Student: How does this starting nanobody sit on its target, a bacteriophage protein?

Target: MERDELADDRMAFMAGEVGCVVFELIYNGIEINKDNIVGFLEGKRKAVGNVIHKGVLRDAAEMVRKGK

Starting nanobody: QVQLQESGGGLVQAGGSLRLSCAASGRTLSDYNVAWFRQTPGKEREFVAAITWDGDVTLYADSVKGRLTISRGNAKNTVSLQMNVLKPDDTAVYYCAASEEFGLLTMPYWGQGTQVTVSS

Structure prediction before any mutation:
């Protein structure tokens, strides 16, 4: 897999995880804000065993945290 | 397979408080993420609050934020839901649910429920 393809795949994975979290928040009546998105991503990161998945969740949480 | 047991439900006047507890049968909840849900007659079950296995992350439904507090005991063996400033709308059967994963849409382990009734 080419380097650009790997970066695109990782970004898509990160975006997909954020999107899944947003659906979880909406369905469960939880306010959509940075703290709740980051909290959910961190909660999921602590629960998954796969190292690549953990890294994606960590990086997604950091990207959301740094957003304005 | 883990079996969960809720306790602490009952009848309380509006404005009052209750503390619900969730424990696993014969073992601890220290490895589990835990959530509370509630269901009123004629309505869908709704999410109330969740806490990670290590206690670092909590999430709350907007409808209960500021009034209800989810926490773990000192040894992380049980999970509690402190319910303050109760309203008649809080009347429901309250369920604890547990999972090794952290996802609220599909929780694999559920308690039998405990009735909370808030009189006006």
């Amino acid at each position: 897999m080419e380097r650009d393809e790997l970066a695109d795949d990782r970004m898509a994975f990160m975006a997909g995880e954020v999107g899944c979290v947003v659906f979880e928040l909406i369905y469960n009546g939880i306010e959509i804000n940075k703290d709740n998105i980051v909290g959910f991503l961190e909660g999921k990161r602590k629960a998954v065993g796969n190292v690549i998945h953990k890294g994606v969740l960590r990086d997604a949480a950091e990207m959301v945290r740094k957003g304005k | 397979q883990v079996q969960l047991q809720e306790s602490g439900g009952g009848l309380v006047q509006a404005g009052g408080s209750l503390r619900l507890s969730c424990a696993a049968s014969g073992r601890t909840l220290s490895d589990y993420n835990v959530a509370w849900f509630r269901q009123t007659p004629g309505k869908e079950r709704e999410f109330v609050a969740a806490i990670t296995w290590d206690g670092d992350v909590t999430l709350y439904a907007d409808s209960v934020k500021g009034r209800l507090t989810i926490s773990r005991g000192n040894a992380k063996n049980t999970v509690s839901l402190q319910m303050n400033v109760l309203k008649p709308d809080d009347t429901a059967v309250y369920y604890c649910a547990a999972s090794e994963e952290f996802g609220l849409l599909t929780m694999p382990y559920w308690g039998q429920g405990t009735q909370v009734t808030v009189s006006s």

Tutor: Every structure and binding outcome here is computed, not measured. Numbering runs sequentially along each chain, with no antibody scheme.

The nanobody covers a mostly helical surface. In its CDR2 loop, Asp54 and Asp56 form salt bridges with target Lys46, while Val57 and Leu59 rest on the same helix. In CDR3, Phe102 lies across target Phe40, Gly43 and Lys44, and the backbone of Leu104 and Leu105 hydrogen-bonds to target Glu24. Framework residues Phe47 and Asp62 meet the target around its Gly29 to Glu31 loop. This design is our initial parent sequence.

Student: Does swapping leucine 105 to isoleucine gain or lose affinity?

Tutor: Neither; predicted affinity is about the same, so the parent stays. Isoleucine keeps the backbone hydrogen bond and the packing against target Glu24 and Tyr27, suggesting that either greasy shape fits.

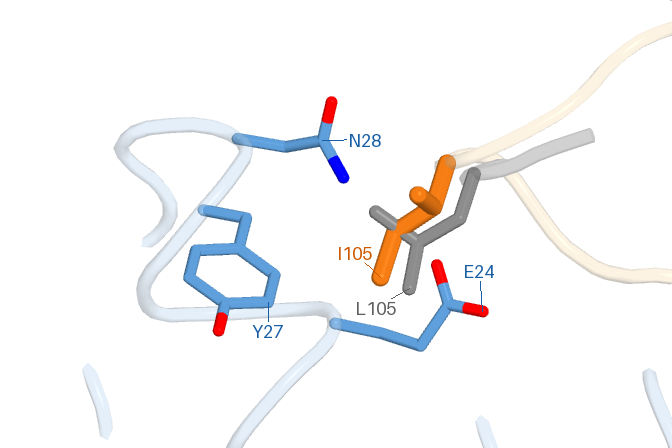
Leucine 105 to isoleucine beside target Glu24, Tyr27 and Asn28, with the old side chain gray, the new one orange and target residues blue. Each close-up shows one of several predicted models, with close polar atoms joined by dashes; the description keeps to bonds found in a majority of the models.

Student: Would dropping valine 57 to tyrosine from the panel mean missing a better binder?

Tutor: No, drop it; predicted binding declines. Valine touches target Gly39, tyrosine also reaches Glu42, and binder Lys65 gains a salt bridge with target Glu31. These added contacts don't explain the decline.

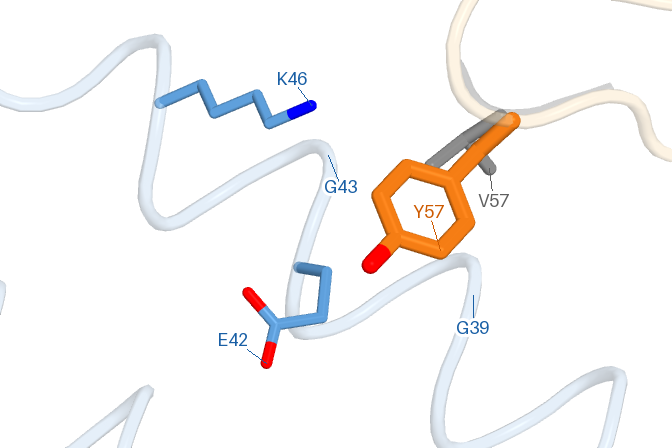
Valine 57 to tyrosine near target Gly39, Glu42, Gly43 and Lys46.

Student: Would aspartate 56 to tyrosine bind better or worse than the parent sequence?

Tutor: Worse, by prediction. Aspartate pairs with target Lys46, whereas the tyrosine variant has no reliable placement. Losing the negative charge is a plausible cause, though the ring's bulk may also matter.

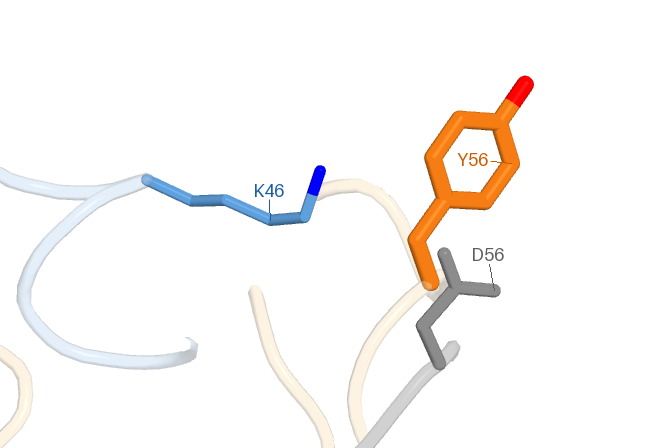
Aspartate 56 to tyrosine beside target Lys46.

Student: Does leucine 104 to serine reduce affinity?

Tutor: No, predicted affinity stays about level, and the parent remains. Leucine's backbone hydrogen bond and its packing on target Asn28 and Phe40 disappear, leaving serine against Glu24. Binder Leu105 shifts from target Glu24 and Tyr27 onto the vacated patch, which may compensate.

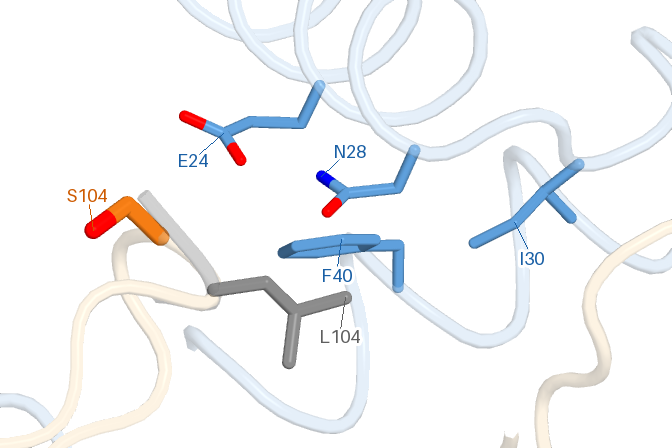
Leucine 104 to serine near target Glu24, Asn28, Ile30 and Phe40.

Student: Tell me whether affinity rises or falls with leucine 59 to glutamate, phenylalanine 102 to asparagine and glycine 103 to alanine.

Tutor: It is predicted to fall sharply. In the parent, Leu59 and Phe102 both press on target Phe40, which Gly103 only brushes. The variant's position is uncertain. Polar replacements probably cover that aromatic ring poorly, but no swap can be blamed individually.

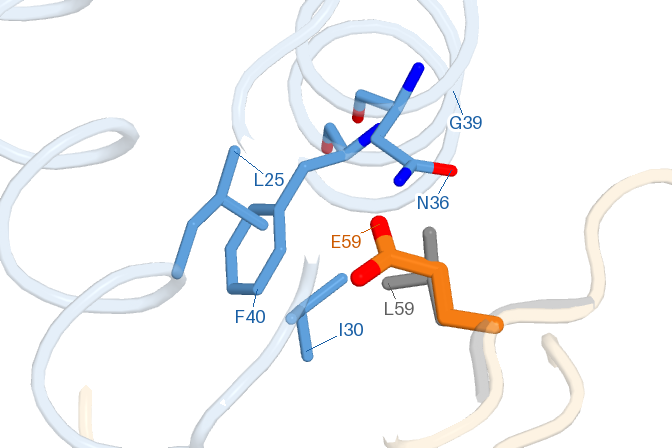
Leucine 59 to glutamate, with the variant laid onto the parent's pose near target Asn36, Gly39 and Phe40.

Student: If I leave out glycine 103 to arginine, do I miss a better binder?

Tutor: Yes, keep it; it is predicted to bind better and becomes the parent sequence. Like glycine, arginine only grazes target Glu24 and Phe40. Elsewhere, binder Trp53 gains a hydrogen bond to the backbone of target Lys46, while Asp54 loses its packing there but keeps the salt bridge. The benefit may be indirect.

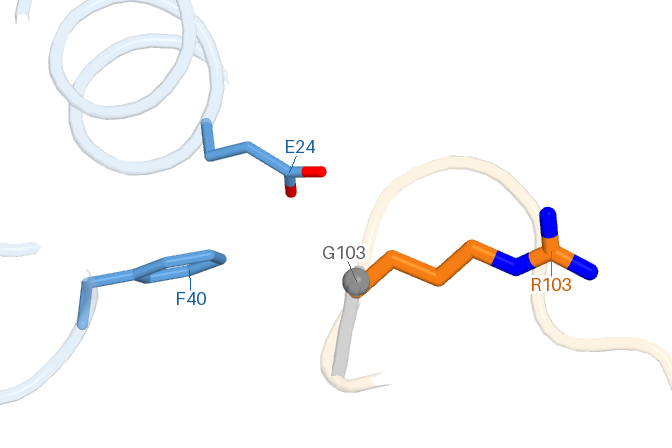
Glycine 103 to arginine near target Glu24 and Phe40.

Student: Is tryptophan 53 to alanine, with arginine 103 to glycine, better or worse than this parent?

Tutor: Neither; predicted binding is similar, and the parent stays. Alanine loses the hydrogen bond to target Lys46, and position 103 remains peripheral. So neither that bond nor the arginine looks essential, which leaves the previous gain without a clear explanation.

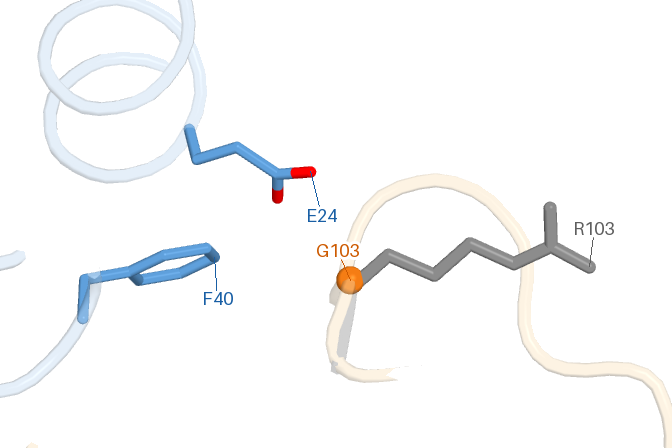
Arginine 103 to glycine near target Glu24 and Phe40.

Student: Do tryptophan 53 to arginine and leucine 104 to tyrosine reduce affinity?

Tutor: Yes, predicted affinity drops steeply. The parent's contacts, from Trp53 to target Lys46 and from Leu104 to Glu24, Asn28 and Phe40, give way to an unsettled complex. Arginine might repel the lysine, or tyrosine might fit badly; this candidate can't separate the two.

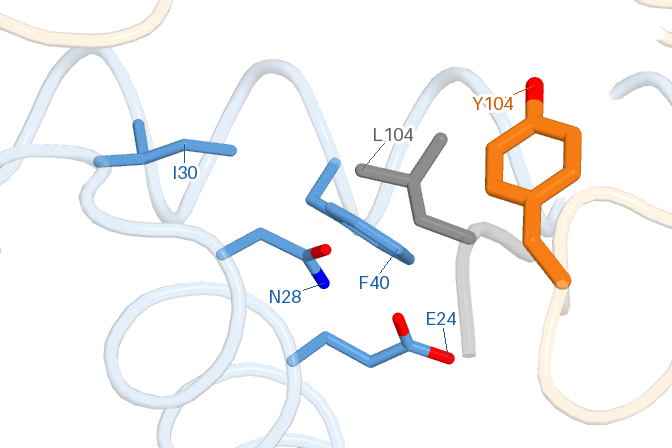
Leucine 104 to tyrosine, with the variant laid onto the parent's pose near target Glu24, Asn28, Ile30 and Phe40.

Student: Does aspartate 54 to asparagine gain or lose affinity?

Tutor: It loses a great deal in the prediction. The salt bridge with target Lys46 dwindles to a glancing touch. Asparagine is nearly the same size but neutral, and this is the only swap, so the charge itself appears to matter.

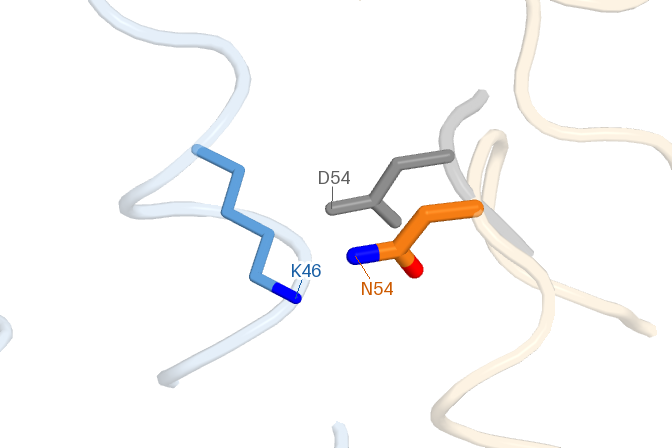
Aspartate 54 to asparagine beside target Lys46.

Student: Would I miss a better binder by skipping arginine 103 to tryptophan, leucine 104 to arginine and leucine 105 to histidine?

Tutor: No, skip it; predicted binding is far weaker. The parent's leucines cover target Tyr27, Asn28 and Phe40 and hold Glu24 through their backbone, but this candidate finds no dependable pose. With both made polar and a bulky ring added next door, the loop may have no greasy side chain positioned to cover that patch.

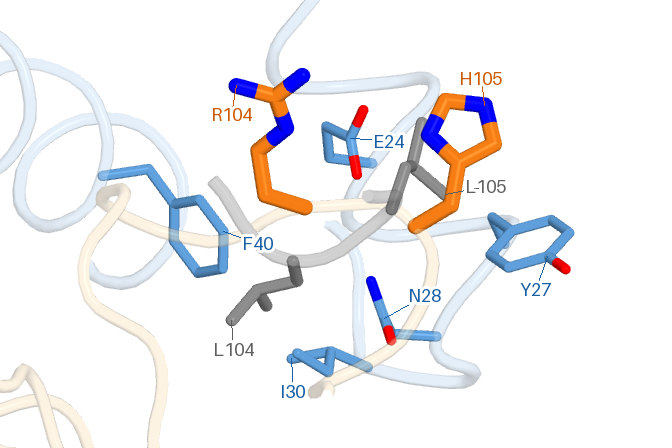
Leucine 104 to arginine and leucine 105 to histidine near target Glu24, Tyr27, Asn28 and Phe40.

Student: Would threonine 52 to serine, glutamate 100 to valine and arginine 103 to lysine bind better or worse than the parent?

Tutor: Better, as modelled, and all three swaps enter the parent sequence. In CDR2, serine gives up threonine's faint contact with target Gly43. In CDR3, valine skims target Ala47 as glutamate does, and lysine stays marginal to Glu24 and Phe40. Removing an acid may help near a target with several glutamates, but the contacts reveal no cause and no swap earns sole credit.

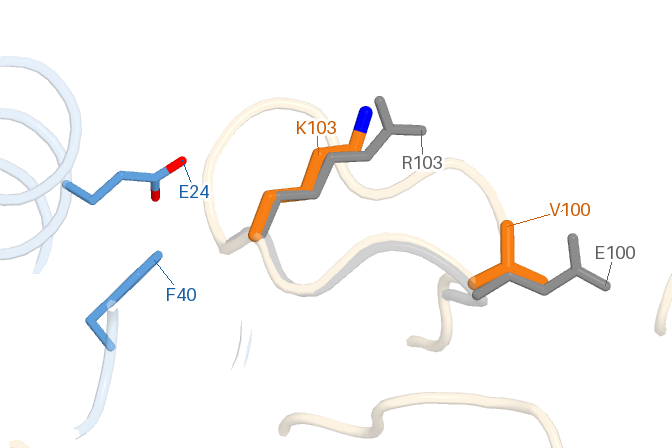
Arginine 103 to lysine and glutamate 100 to valine, shown with target Glu24 and Phe40.

Student: Is affinity reduced by tryptophan 53 to glutamine, aspartate 54 to tyrosine and phenylalanine 102 to alanine?

Tutor: Yes, greatly, according to the prediction, and no trustworthy arrangement emerges. The swaps remove the side chains that hydrogen-bond and pair with target Lys46, plus the ring covering Phe40, Gly43 and Lys44. Given the asparagine result, losing Asp54 could be enough by itself.

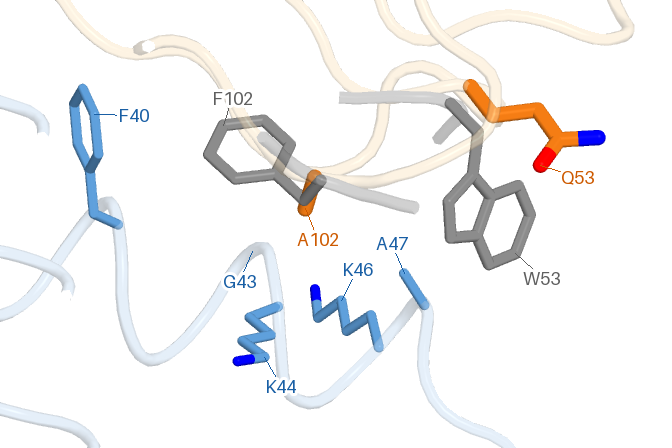
Phenylalanine 102 to alanine and tryptophan 53 to glutamine near target Phe40, Gly43, Lys44 and Lys46.

Student: Tell me whether lysine 103 to glycine with leucine 104 to phenylalanine gains or loses affinity.

Tutor: It gains predicted affinity and becomes the parent sequence. Phenylalanine keeps the backbone hydrogen bond to target Glu24 and packs on Phe40, though no longer on Asn28. Glycine stays peripheral, and binder Asp62 loses its hydrogen bond and packing with target Glu31. Ring against ring may be a better fit, perhaps helped by glycine's flexibility, but the swaps come together.

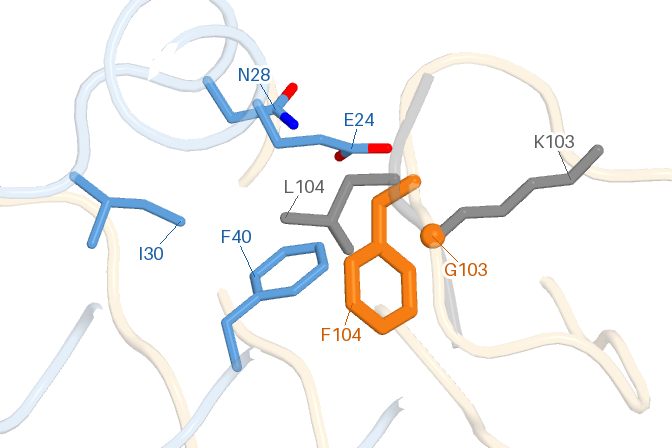
Leucine 104 to phenylalanine and lysine 103 to glycine near target Glu24, Asn28, Ile30 and Phe40.

Student: Suppose I drop leucine 59 to proline, phenylalanine 102 to tryptophan and phenylalanine 104 to leucine. Am I missing a better binder?

Tutor: No, drop it; predicted binding declines severely. Proline keeps target Phe40 but loses Asn36, tryptophan touches the same residues as phenylalanine, and leucine regains Asn28. Binder Asp62 recovers its contacts with target Glu31, while Trp53 loses its hydrogen bond. Such modest changes hardly explain the drop, though proline may strain the backbone.

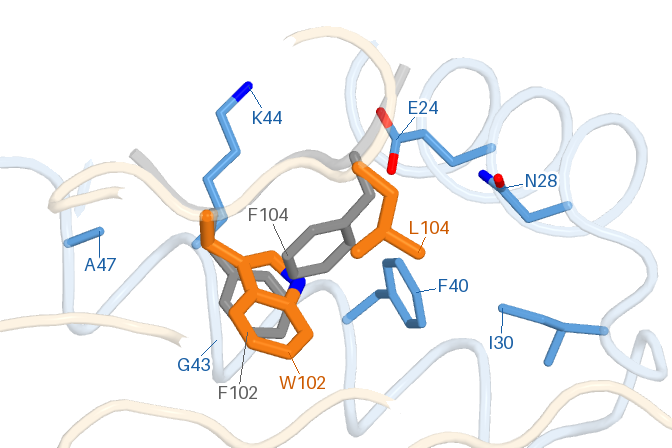
Phenylalanine 102 to tryptophan and phenylalanine 104 to leucine near target Asn28, Phe40, Gly43 and Lys44.

Student: How does phenylalanine 104 to tyrosine, with threonine 106 to serine, compare with the parent?

Tutor: Its predicted binding is far worse, and its placement is unclear. In the parent, Phe104 meets target Glu24 and Phe40, while Thr106 makes no lasting contact. Both candidates carrying Tyr104 fare badly, hinting that the hydroxyl is hard to accommodate, although each has another swap.

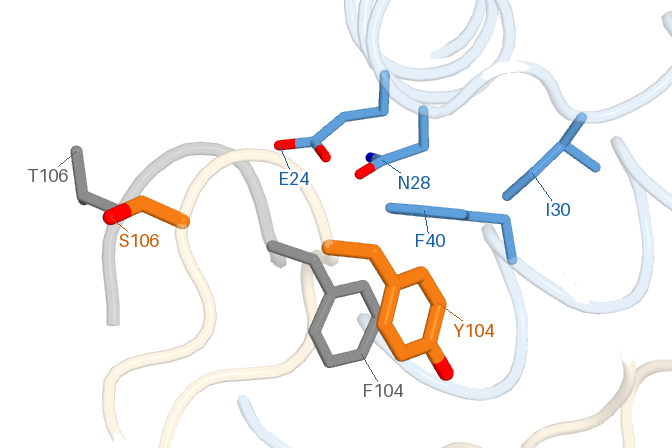
Phenylalanine 104 to tyrosine near target Glu24, Asn28, Ile30 and Phe40.

Student: Do aspartate 54 to valine and phenylalanine 104 to isoleucine reduce affinity?

Tutor: Yes, the expected loss is large, with no convincing docked structure. Valine cannot form aspartate's salt bridge with target Lys46, and isoleucine replaces the ring against Phe40. The missing charge could account for this, so we learn little about isoleucine.

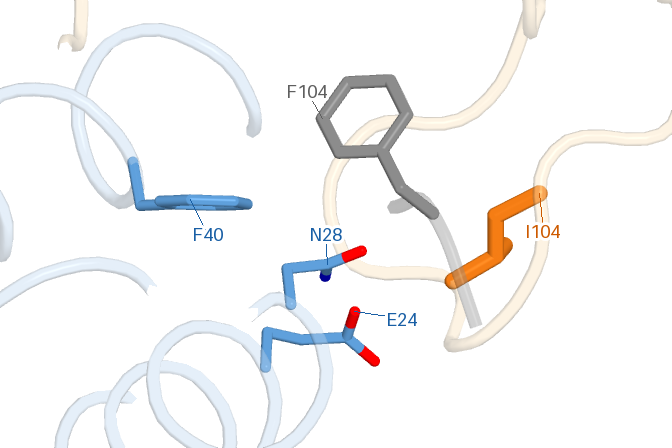
Phenylalanine 104 to isoleucine near target Glu24, Asn28 and Phe40.

Student: Is affinity gained or lost with aspartate 54 to asparagine, valine 57 to alanine and leucine 105 to valine?

Tutor: Much is lost in the prediction, and the pose is unresolved. Asparagine again removes the charge facing target Lys46. The other swaps shorten side chains that, in this parent, touch target Gly39 and Glu42, and Glu24 and Tyr27, respectively. Asparagine is already costly alone, so their share is unknown.

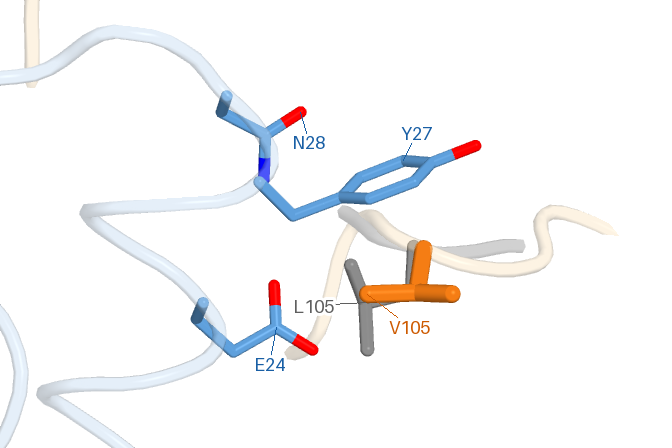
Leucine 105 to valine near target Glu24, Tyr27 and Asn28.

Student: Which design comes out best overall?

Tutor: The one carrying threonine 52 to serine, glutamate 100 to valine and leucine 104 to phenylalanine, with position 103 back at glycine. It is predicted to bind far better than the start, with a confidently modelled interface.

Final nanobody: QVQLQESGGGLVQAGGSLRLSCAASGRTLSDYNVAWFRQTPGKEREFVAAISWDGDVTLYADSVKGRLTISRGNAKNTVSLQMNVLKPDDTAVYYCAASVEFGFLTMPYWGQGTQVTVSS

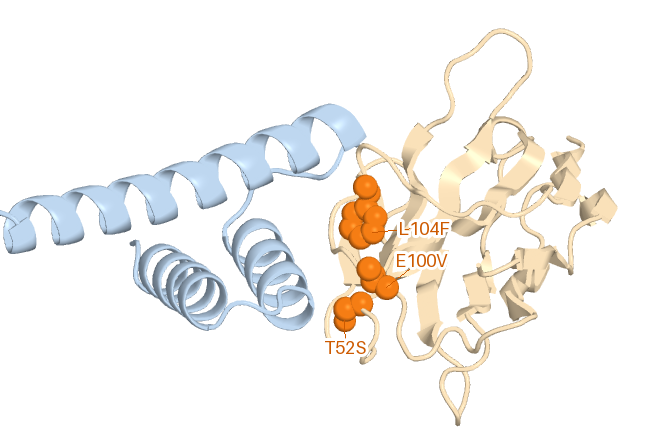
The final complex, with the target pale blue, the binder pale orange and side chains that differ from the start as orange spheres.

Student: So what does this target want from a binder?

Tutor: The predictions favor negative charge facing target Lys46, from binder Asp54 above all and also Asp56. They favor hydrophobic cover for target Phe40 from Leu59, Phe102 and Phe104, with the backbone at 104 hydrogen-bonding to target Glu24. Leucine or isoleucine at 105 suits target Tyr27, and valine does better than tyrosine at 57. Framework Phe47 and Asp62 stay in contact near the target's loop, but are untested. Positions 53 and 103 allow some variety, and Ser52 and Val100 help only as part of a group, so far as we can tell.

Avoid replacing either CDR2 aspartate with a neutral residue. On the weaker evidence of combined swaps, also avoid tyrosine at 104, proline at 59 and making several residues around target Phe40 polar at once.